Q: The target is bacterial acylphosphatase: MTKRWRIKVRGKVQGVFYRVSTAEKATALGLVGWVKNEPDGSVLLEVEGDDSPLTAFVNWLSEGPPMAVVIGVDQSEIAVLGSEYKFEVRY

The starting antibody Fv, with heavy (HC) and light (LC) chains each numbered sequentially, is: VH: QVQLVQSGAEVKKPGSSVKVSCKASGYTFTDSNMHWVRQAPGQGLEWIGVIGPEDGIAAYNQKFKGRATITADKSTSTAYMELSSLRSEDTAVYYCARDRYDDDDSYFLMDVWGQGTLVTVSS VL: QIQLTQSPSSLSASVGDRVTITCSASSSVFSLYWYQQKPGKAPKAWIYKGSNLASGVPSRFSGSGSGTDYTLTISSLQPEDFATYYCQQQFLGILTFGGGTKVEIK

Structure prediction before any mutation:
Amino acid sequence: MTKRWRIKVRGKVQGVFYRVSTAEKATALGLVGWVKNEPDGSVLLEVEGDDSPLTAFVNWLSEGPPMAVVIGVDQSEIAVLGSEYKFEVRY
Amino acid sequence: QVQLVQSGAEVKKPGSSVKVSCKASGYTFTDSNMHWVRQAPGQGLEWIGVIGPEDGIAAYNQKFKGRATITADKSTSTAYMELSSLRSEDTAVYYCARDRYDDDDSYFLMDVWGQGTLVTVSS
Amino acid sequence: QIQLTQSPSSLSASVGDRVTITCSASSSVFSLYWYQQKPGKAPKAWIYKGSNLASGVPSRFSGSGSGTDYTLTISSLQPEDFATYYCQQQFLGILTFGGGTKVEIK
């Protein structure tokens, strides 16, 4: 039902609107969590919500915004927090 | 110190193409995306598209699909916008503008603009 | 593609007036930007992410709003503020501008 995923997105995903587009997509799907850039050039995020919106969100992550080039999406399920009210960009 | 200098005004006939250049200086060209924006006389701003100069990947406003081509030359720190199949409605001032990427969410601020290039399309 | 509607399209005001310009998005946007443009000049970055002033922008300017409805406010209009103001948004890597609001001296 409600799940939380930790996701690492690899590829050309920094400097191409990926973080803000991720937050826009998650918010449009009613999901909560956060997204940040990693020093290795990847994007790391945690996302929480219902199964159907989560599946749609992850499918979008593999495409991203037009200037992004996604070569991998690595996900694992983690414990639900239940304490977040929005999806935000972190630094 | 950051500066974008565009090529000079052009007069074109309908059906032809125009290629506007935008030379960057005062910053590392590949650290920022380059946008193209136009403004018809007496009208508002219209986004054409954007390019990442490092790998040359561009995205476009759907309105210009098939007519606009945005490119970049890293060796000369110059971006280009080519618009084909010109019509009178394409008469406008064409601007290049860089954005700034940083971790403070200032990424989409088009903070430095070129002086503009007037393209006039008339028979 | 998200449409931005600015209101009013133009206004006349006196020096010292409080001026409010609105920008309405066809669907919710994460962040909104404002640009100032004077005749014959390129636009200048003015407000980013809804409420943050760009470098050099006087404190009489403010931005507010969220979701679909955003405003730019000038608390006490000065002669140098007569310009056209454009809102701009980005959604999924695609940008759009509002139609502009021209602020003229009365």

A: All structures and binding changes here are computed predictions, unconfirmed by measurement.

Q: What do HC G52F, HC A59L and LC F91W do?

A: They bring a large predicted loss. The variant cannot be placed reliably on the target. HC G52 lies beside target M67, so a ring may not fit, though no mutation is isolated.

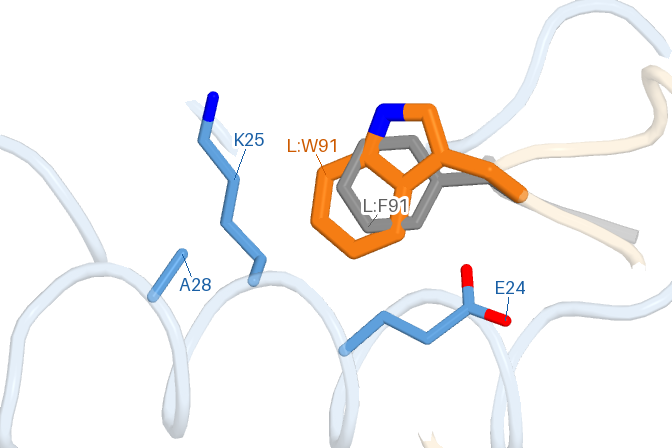
LC F91W appears with target E24, K25 and A28, with the old side chain gray, the new orange and the target blue. Only one of the repeated predictions is pictured each time, with dashes for its possible hydrogen bonds; some don't hold up in repeat predictions, and the text doesn't count them.

Q: What about HC S106D and Y107E?

A: This variant is superior by the score and becomes the working design. Where serine made no lasting contact, HC D106 forms a salt bridge with target R19, rests against target Y91 and hydrogen-bonds to the target's V20 backbone. HC E107 gives up target G15, which HC F108 picks up. The new charge pair plausibly drives the gain.

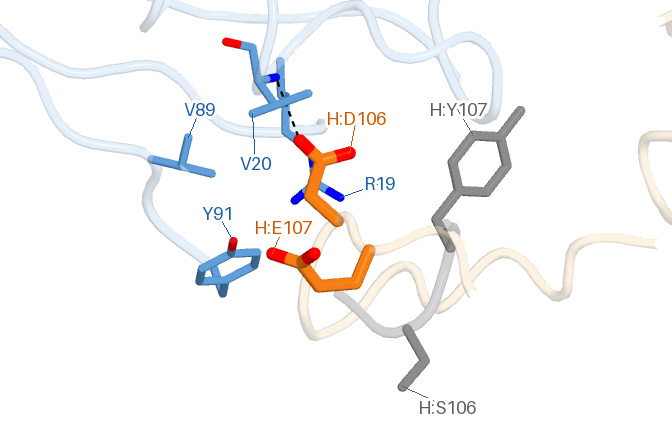
HC S106D and Y107E appear with target R19, V20 and Y91, the old binder overlaid on the new pose.

Q: And HC D106S, HC F108L and LC L92H?

A: They are predicted to be very damaging. Serine surrenders the aspartate's contacts, salt bridge included, and HC L108 keeps target F17 but loses G15. LC H92 adds packing against target E24, apparently too little to compensate.

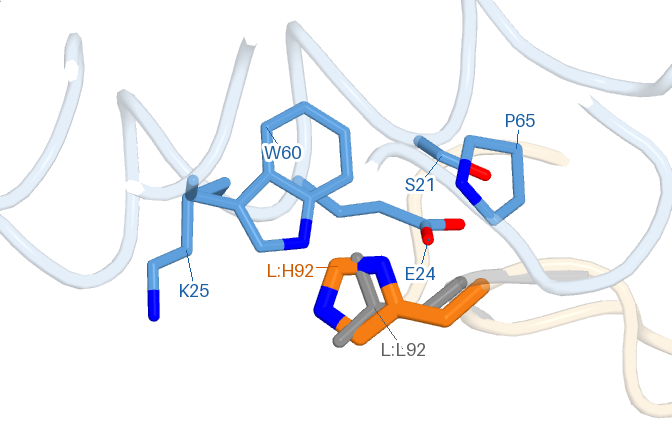
LC L92H is shown with target S21, E24 and W60.

Q: How do HC N33V, HC Y101N and LC Q90V fare?

A: They give a predicted loss. Each removes hydrogen bonding: HC N33 to the target's G15 backbone, HC Y101 to target R19 and N37, and LC Q90 to target E24. The HC D106 salt bridge also goes. Nonpolar contact from HC V33 to target F17 and M67 seems a poor exchange.

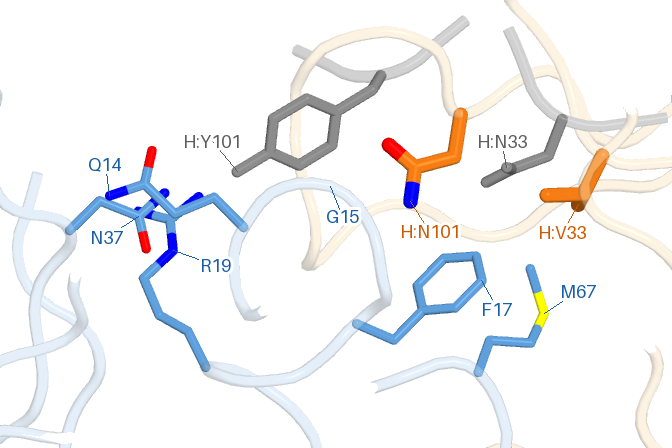
HC N33V and Y101N appear with target G15, F17, R19 and N37.

Q: What follows from HC I57K and LC Q90H?

A: A predicted gain, so both join the working design. The long lysine retains target M67, reaches V69 and hydrogen-bonds to the A68 backbone. The histidine ring keeps target F17 and trades a hydrogen bond with E24 for contact with V20. Either could be responsible.

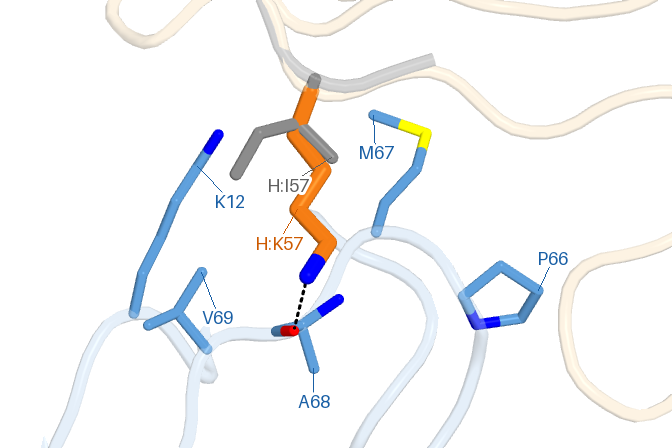
HC I57K is shown with target M67, A68 and V69.

Q: What about HC D99I, HC D104E and LC L95I?

A: This variant is inferior by the score. HC I99 gains target F17, but LC I95 and H90 both lose it, and HC N33 loses its hydrogen bond. HC E104 stays peripheral. Disturbed packing around target F17 may be the cost.

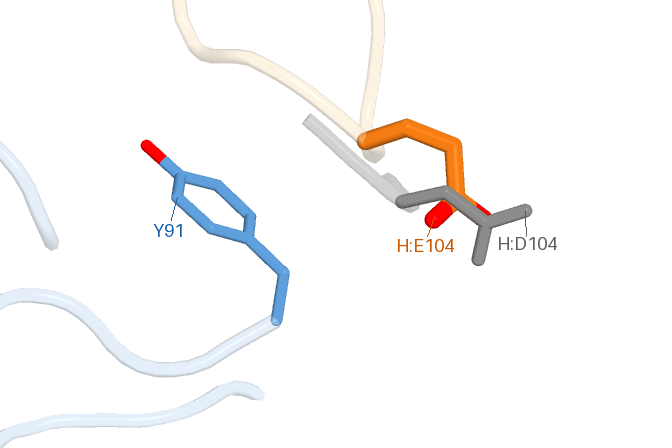
HC D104E appears with target Y91.

Q: And HC N33R with HC D55N?

A: The pair is predicted to be harmful. Arginine lies against target F17 and M67 but drops the bond to the G15 backbone, while neutral HC N55 cannot keep the salt bridge with target K12.

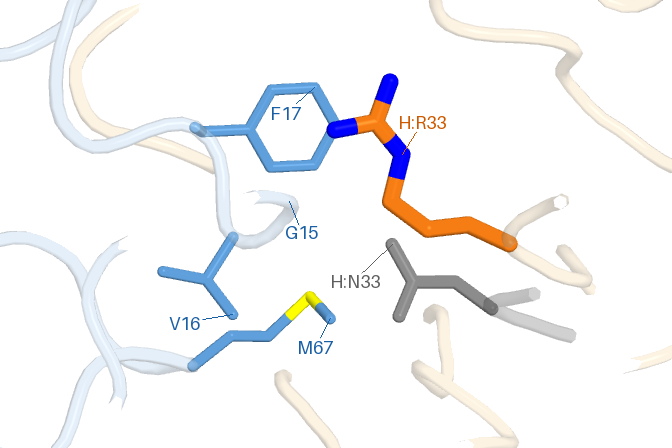
HC N33R is shown with target G15, F17 and M67.

Q: What happens with HC D106M, LC F30Q and LC L92T?

A: The predicted loss is large. Uncharged methionine abandons target R19 and Y91, LC Q30 loses target T27, and the shorter LC T92 no longer reaches target K25 or W60. Charge pairing and helix coverage shrink together.

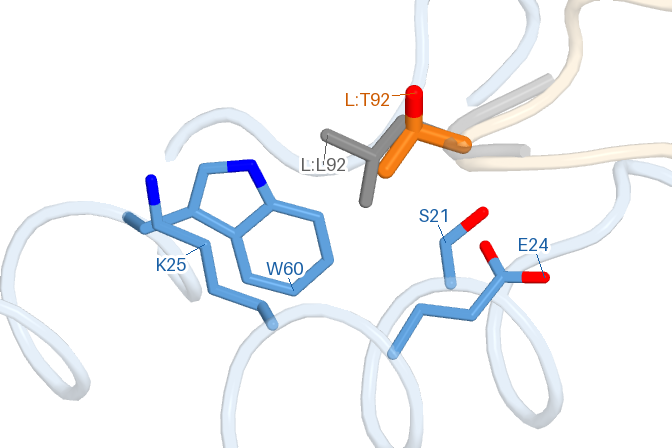
LC L92T appears with target S21, K25 and W60.

Q: How about HC N33D and LC F30M?

A: They are predicted to be damaging. Aspartate loses the bond to the target's G15 backbone, perhaps because it lacks asparagine's hydrogen-bond donor. Methionine keeps target A23 and E24 but misses T27.

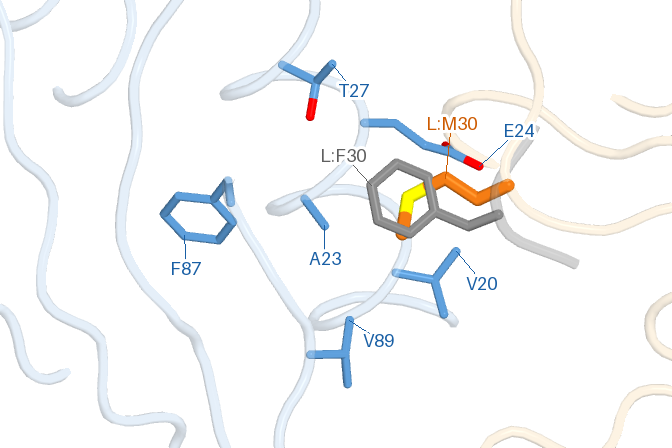
LC F30M is shown with target A23, E24 and T27.

Q: And HC G52W with LC L92S?

A: This variant is far inferior by the score, with no dependable bound structure. Tryptophan may crowd target K12 and M67, and serine probably cannot cover target S21, K25 and W60 as leucine does.

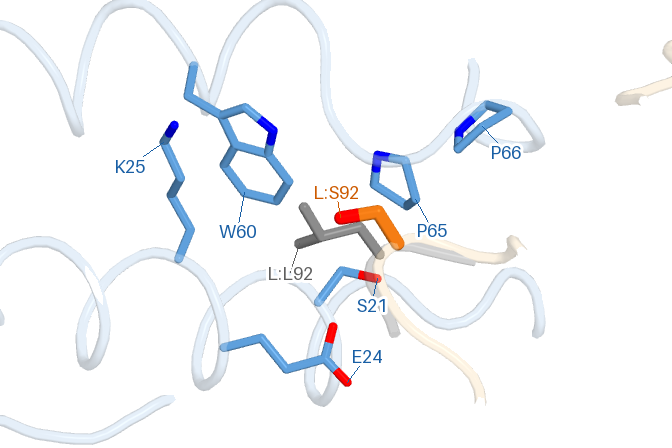
LC L92S appears with target S21, K25 and W60.

Q: What do HC Y101T and LC F91K do?

A: They are predicted to be very harmful. Threonine loses tyrosine's contact with target G15 and hydrogen bond to N37, presumably for lack of reach. LC K91 still touches target E24, but no salt bridge appears despite the opposite charges.

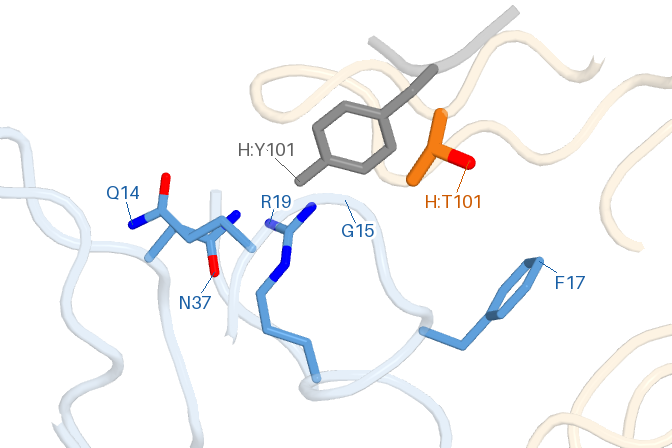
HC Y101T is shown with target G15, R19 and N37.

Q: What about HC D103K, HC D105E and LC F91Y?

A: Together they are predicted to be advantageous and enter the working design. HC K103 keeps its backbone bond to target R19 but loses the bond to target N37. HC E105 remains marginal, and LC Y91 meets target E24 as phenylalanine did. These contacts do not explain the gain.

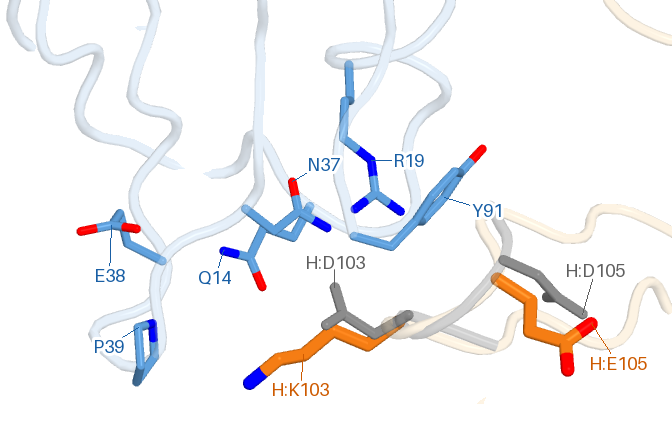
HC D103K and D105E appear with target R19, N37 and Y91.

Q: And HC N33Y with HC Y101K?

A: The result is a predicted loss. HC Y33 preserves the bond to target G15 and adds packing, but HC K101 forfeits tyrosine's hold on target Q14, G15 and N37. HC V50, D55 and F108 also lose packing, suggesting a wider shift in fit.

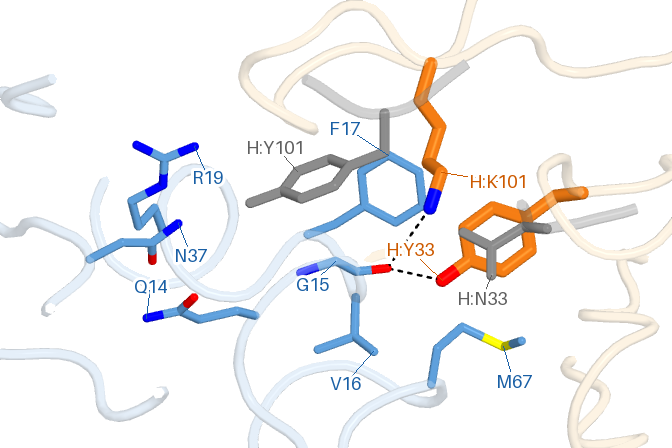
HC N33Y and Y101K are shown with target Q14, G15, N37 and M67.

Q: How do HC F108I and LC Y91N fare?

A: They are inferior by the score. Like leucine earlier, HC I108 keeps target F17 but loses G15, suggesting that a ring spans the two better. LC N91 still contacts target E24, though its smaller size may also matter.

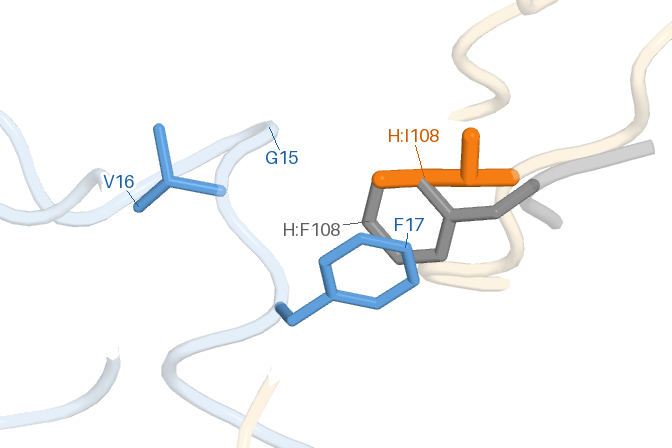
HC F108I appears with target G15, V16 and F17.

Q: What comes of HC D104L, HC D106N and LC L92F?

A: They are predicted to be tolerated, with no real change, so the working design stays. HC N106 touches target R19 without a salt bridge. Meanwhile, HC L104 gains target N37 and a backbone bond to target R19, and LC F92 spreads onto target E24, K25 and W60. These additions may offset the missing charge.

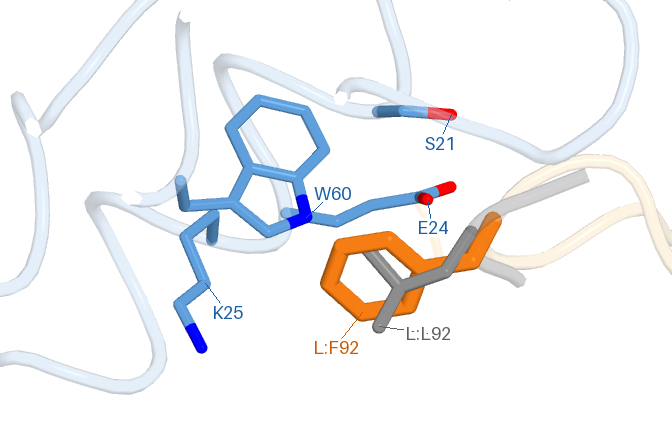
LC L92F is shown with target E24, K25 and W60.

Q: And HC N33Y, H35M and D106Y?

A: They produce a large predicted loss. HC Y106 lies against target V20, V89 and Y91 but sacrifices the R19 salt bridge. HC Y33 again keeps its hydrogen bond, HC M35 loses a faint contact with target F17, and HC Y101 loses target N37. Added bulk seems not to replace polar pairing.

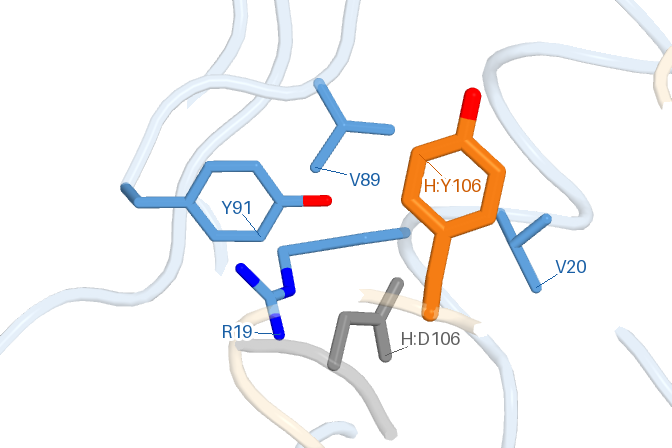
HC D106Y appears with target R19, V20, V89 and Y91.

Q: What about HC D104E and LC H90E?

A: They are predicted to be harmful. HC 104 only grazes target Y91 either way. LC E90 loses target V20 and puts a negative charge near target E24, making repulsion a likely cause.

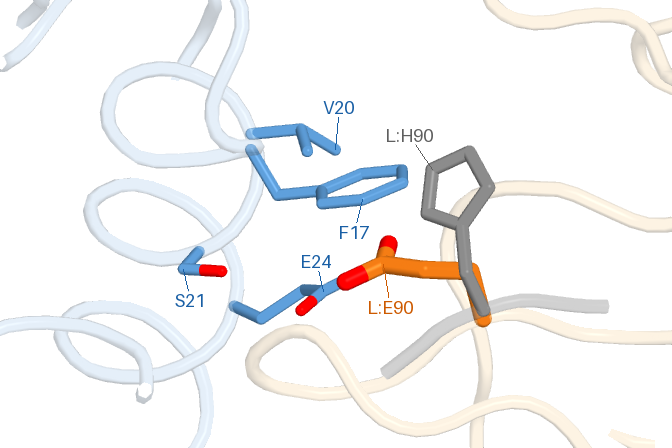
LC H90E is shown with target F17, V20 and E24.

Q: And HC G52M with LC F30K?

A: This variant is far inferior by the score. Methionine adds contact with target K12 and V16, while lysine trades packing on target V20 and T27 for a hydrogen bond to T27. The contacts leave the size of the loss unexplained, though every variant replacing HC G52 fares badly.

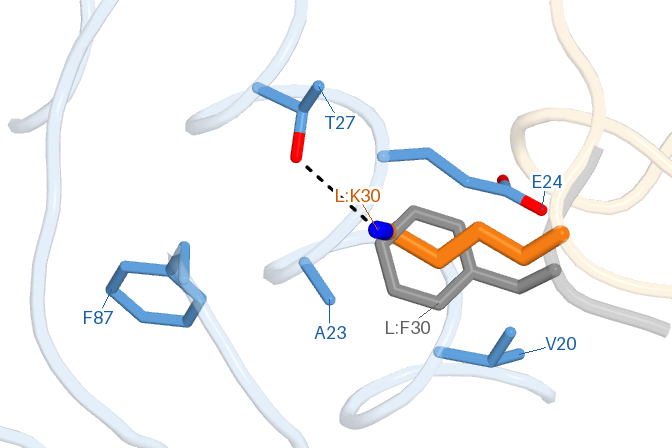
LC F30K appears with target V20, A23, E24 and T27.

Q: Which design is best overall?

A: It carries HC I57K, D103K, D105E, S106D and Y107E with LC Q90H and F91Y. It is far superior to the start by the score, with a confidently modelled interface: VH: QVQLVQSGAEVKKPGSSVKVSCKASGYTFTDSNMHWVRQAPGQGLEWIGVIGPEDGKAAYNQKFKGRATITADKSTSTAYMELSSLRSEDTAVYYCARDRYDKDEDEFLMDVWGQGTLVTVSS VL: QIQLTQSPSSLSASVGDRVTITCSASSSVFSLYWYQQKPGKAPKAWIYKGSNLASGVPSRFSGSGSGTDYTLTISSLQPEDFATYYCQQHYLGILTFGGGTKVEIK

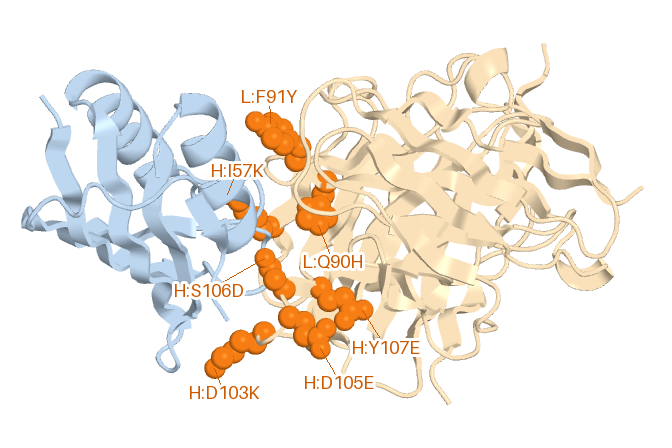
The final complex shows the target in pale blue and the binder in pale orange, with changed side chains as orange spheres.

Q: What does this target want from a binder?

A: The predictions favor aspartates at HC 106 and HC 55, facing target R19 and K12. Around target G15 and F17, they favor hydrogen bonding from HC N33 and Y101, with packing from HC F108, LC H90 and LC L95. HC V50, A59 and the long K57 cover the patch around target M67. The target's helix around E24 suits aromatics at LC 30 and 91 and a sizeable hydrophobic residue at LC 92.

They disfavor bulk at HC 52, an acid at LC 90, loss of those aromatic rings, and removal of polar pairs without compensation. Because every variant combines mutations, these preferences for individual positions remain inferences.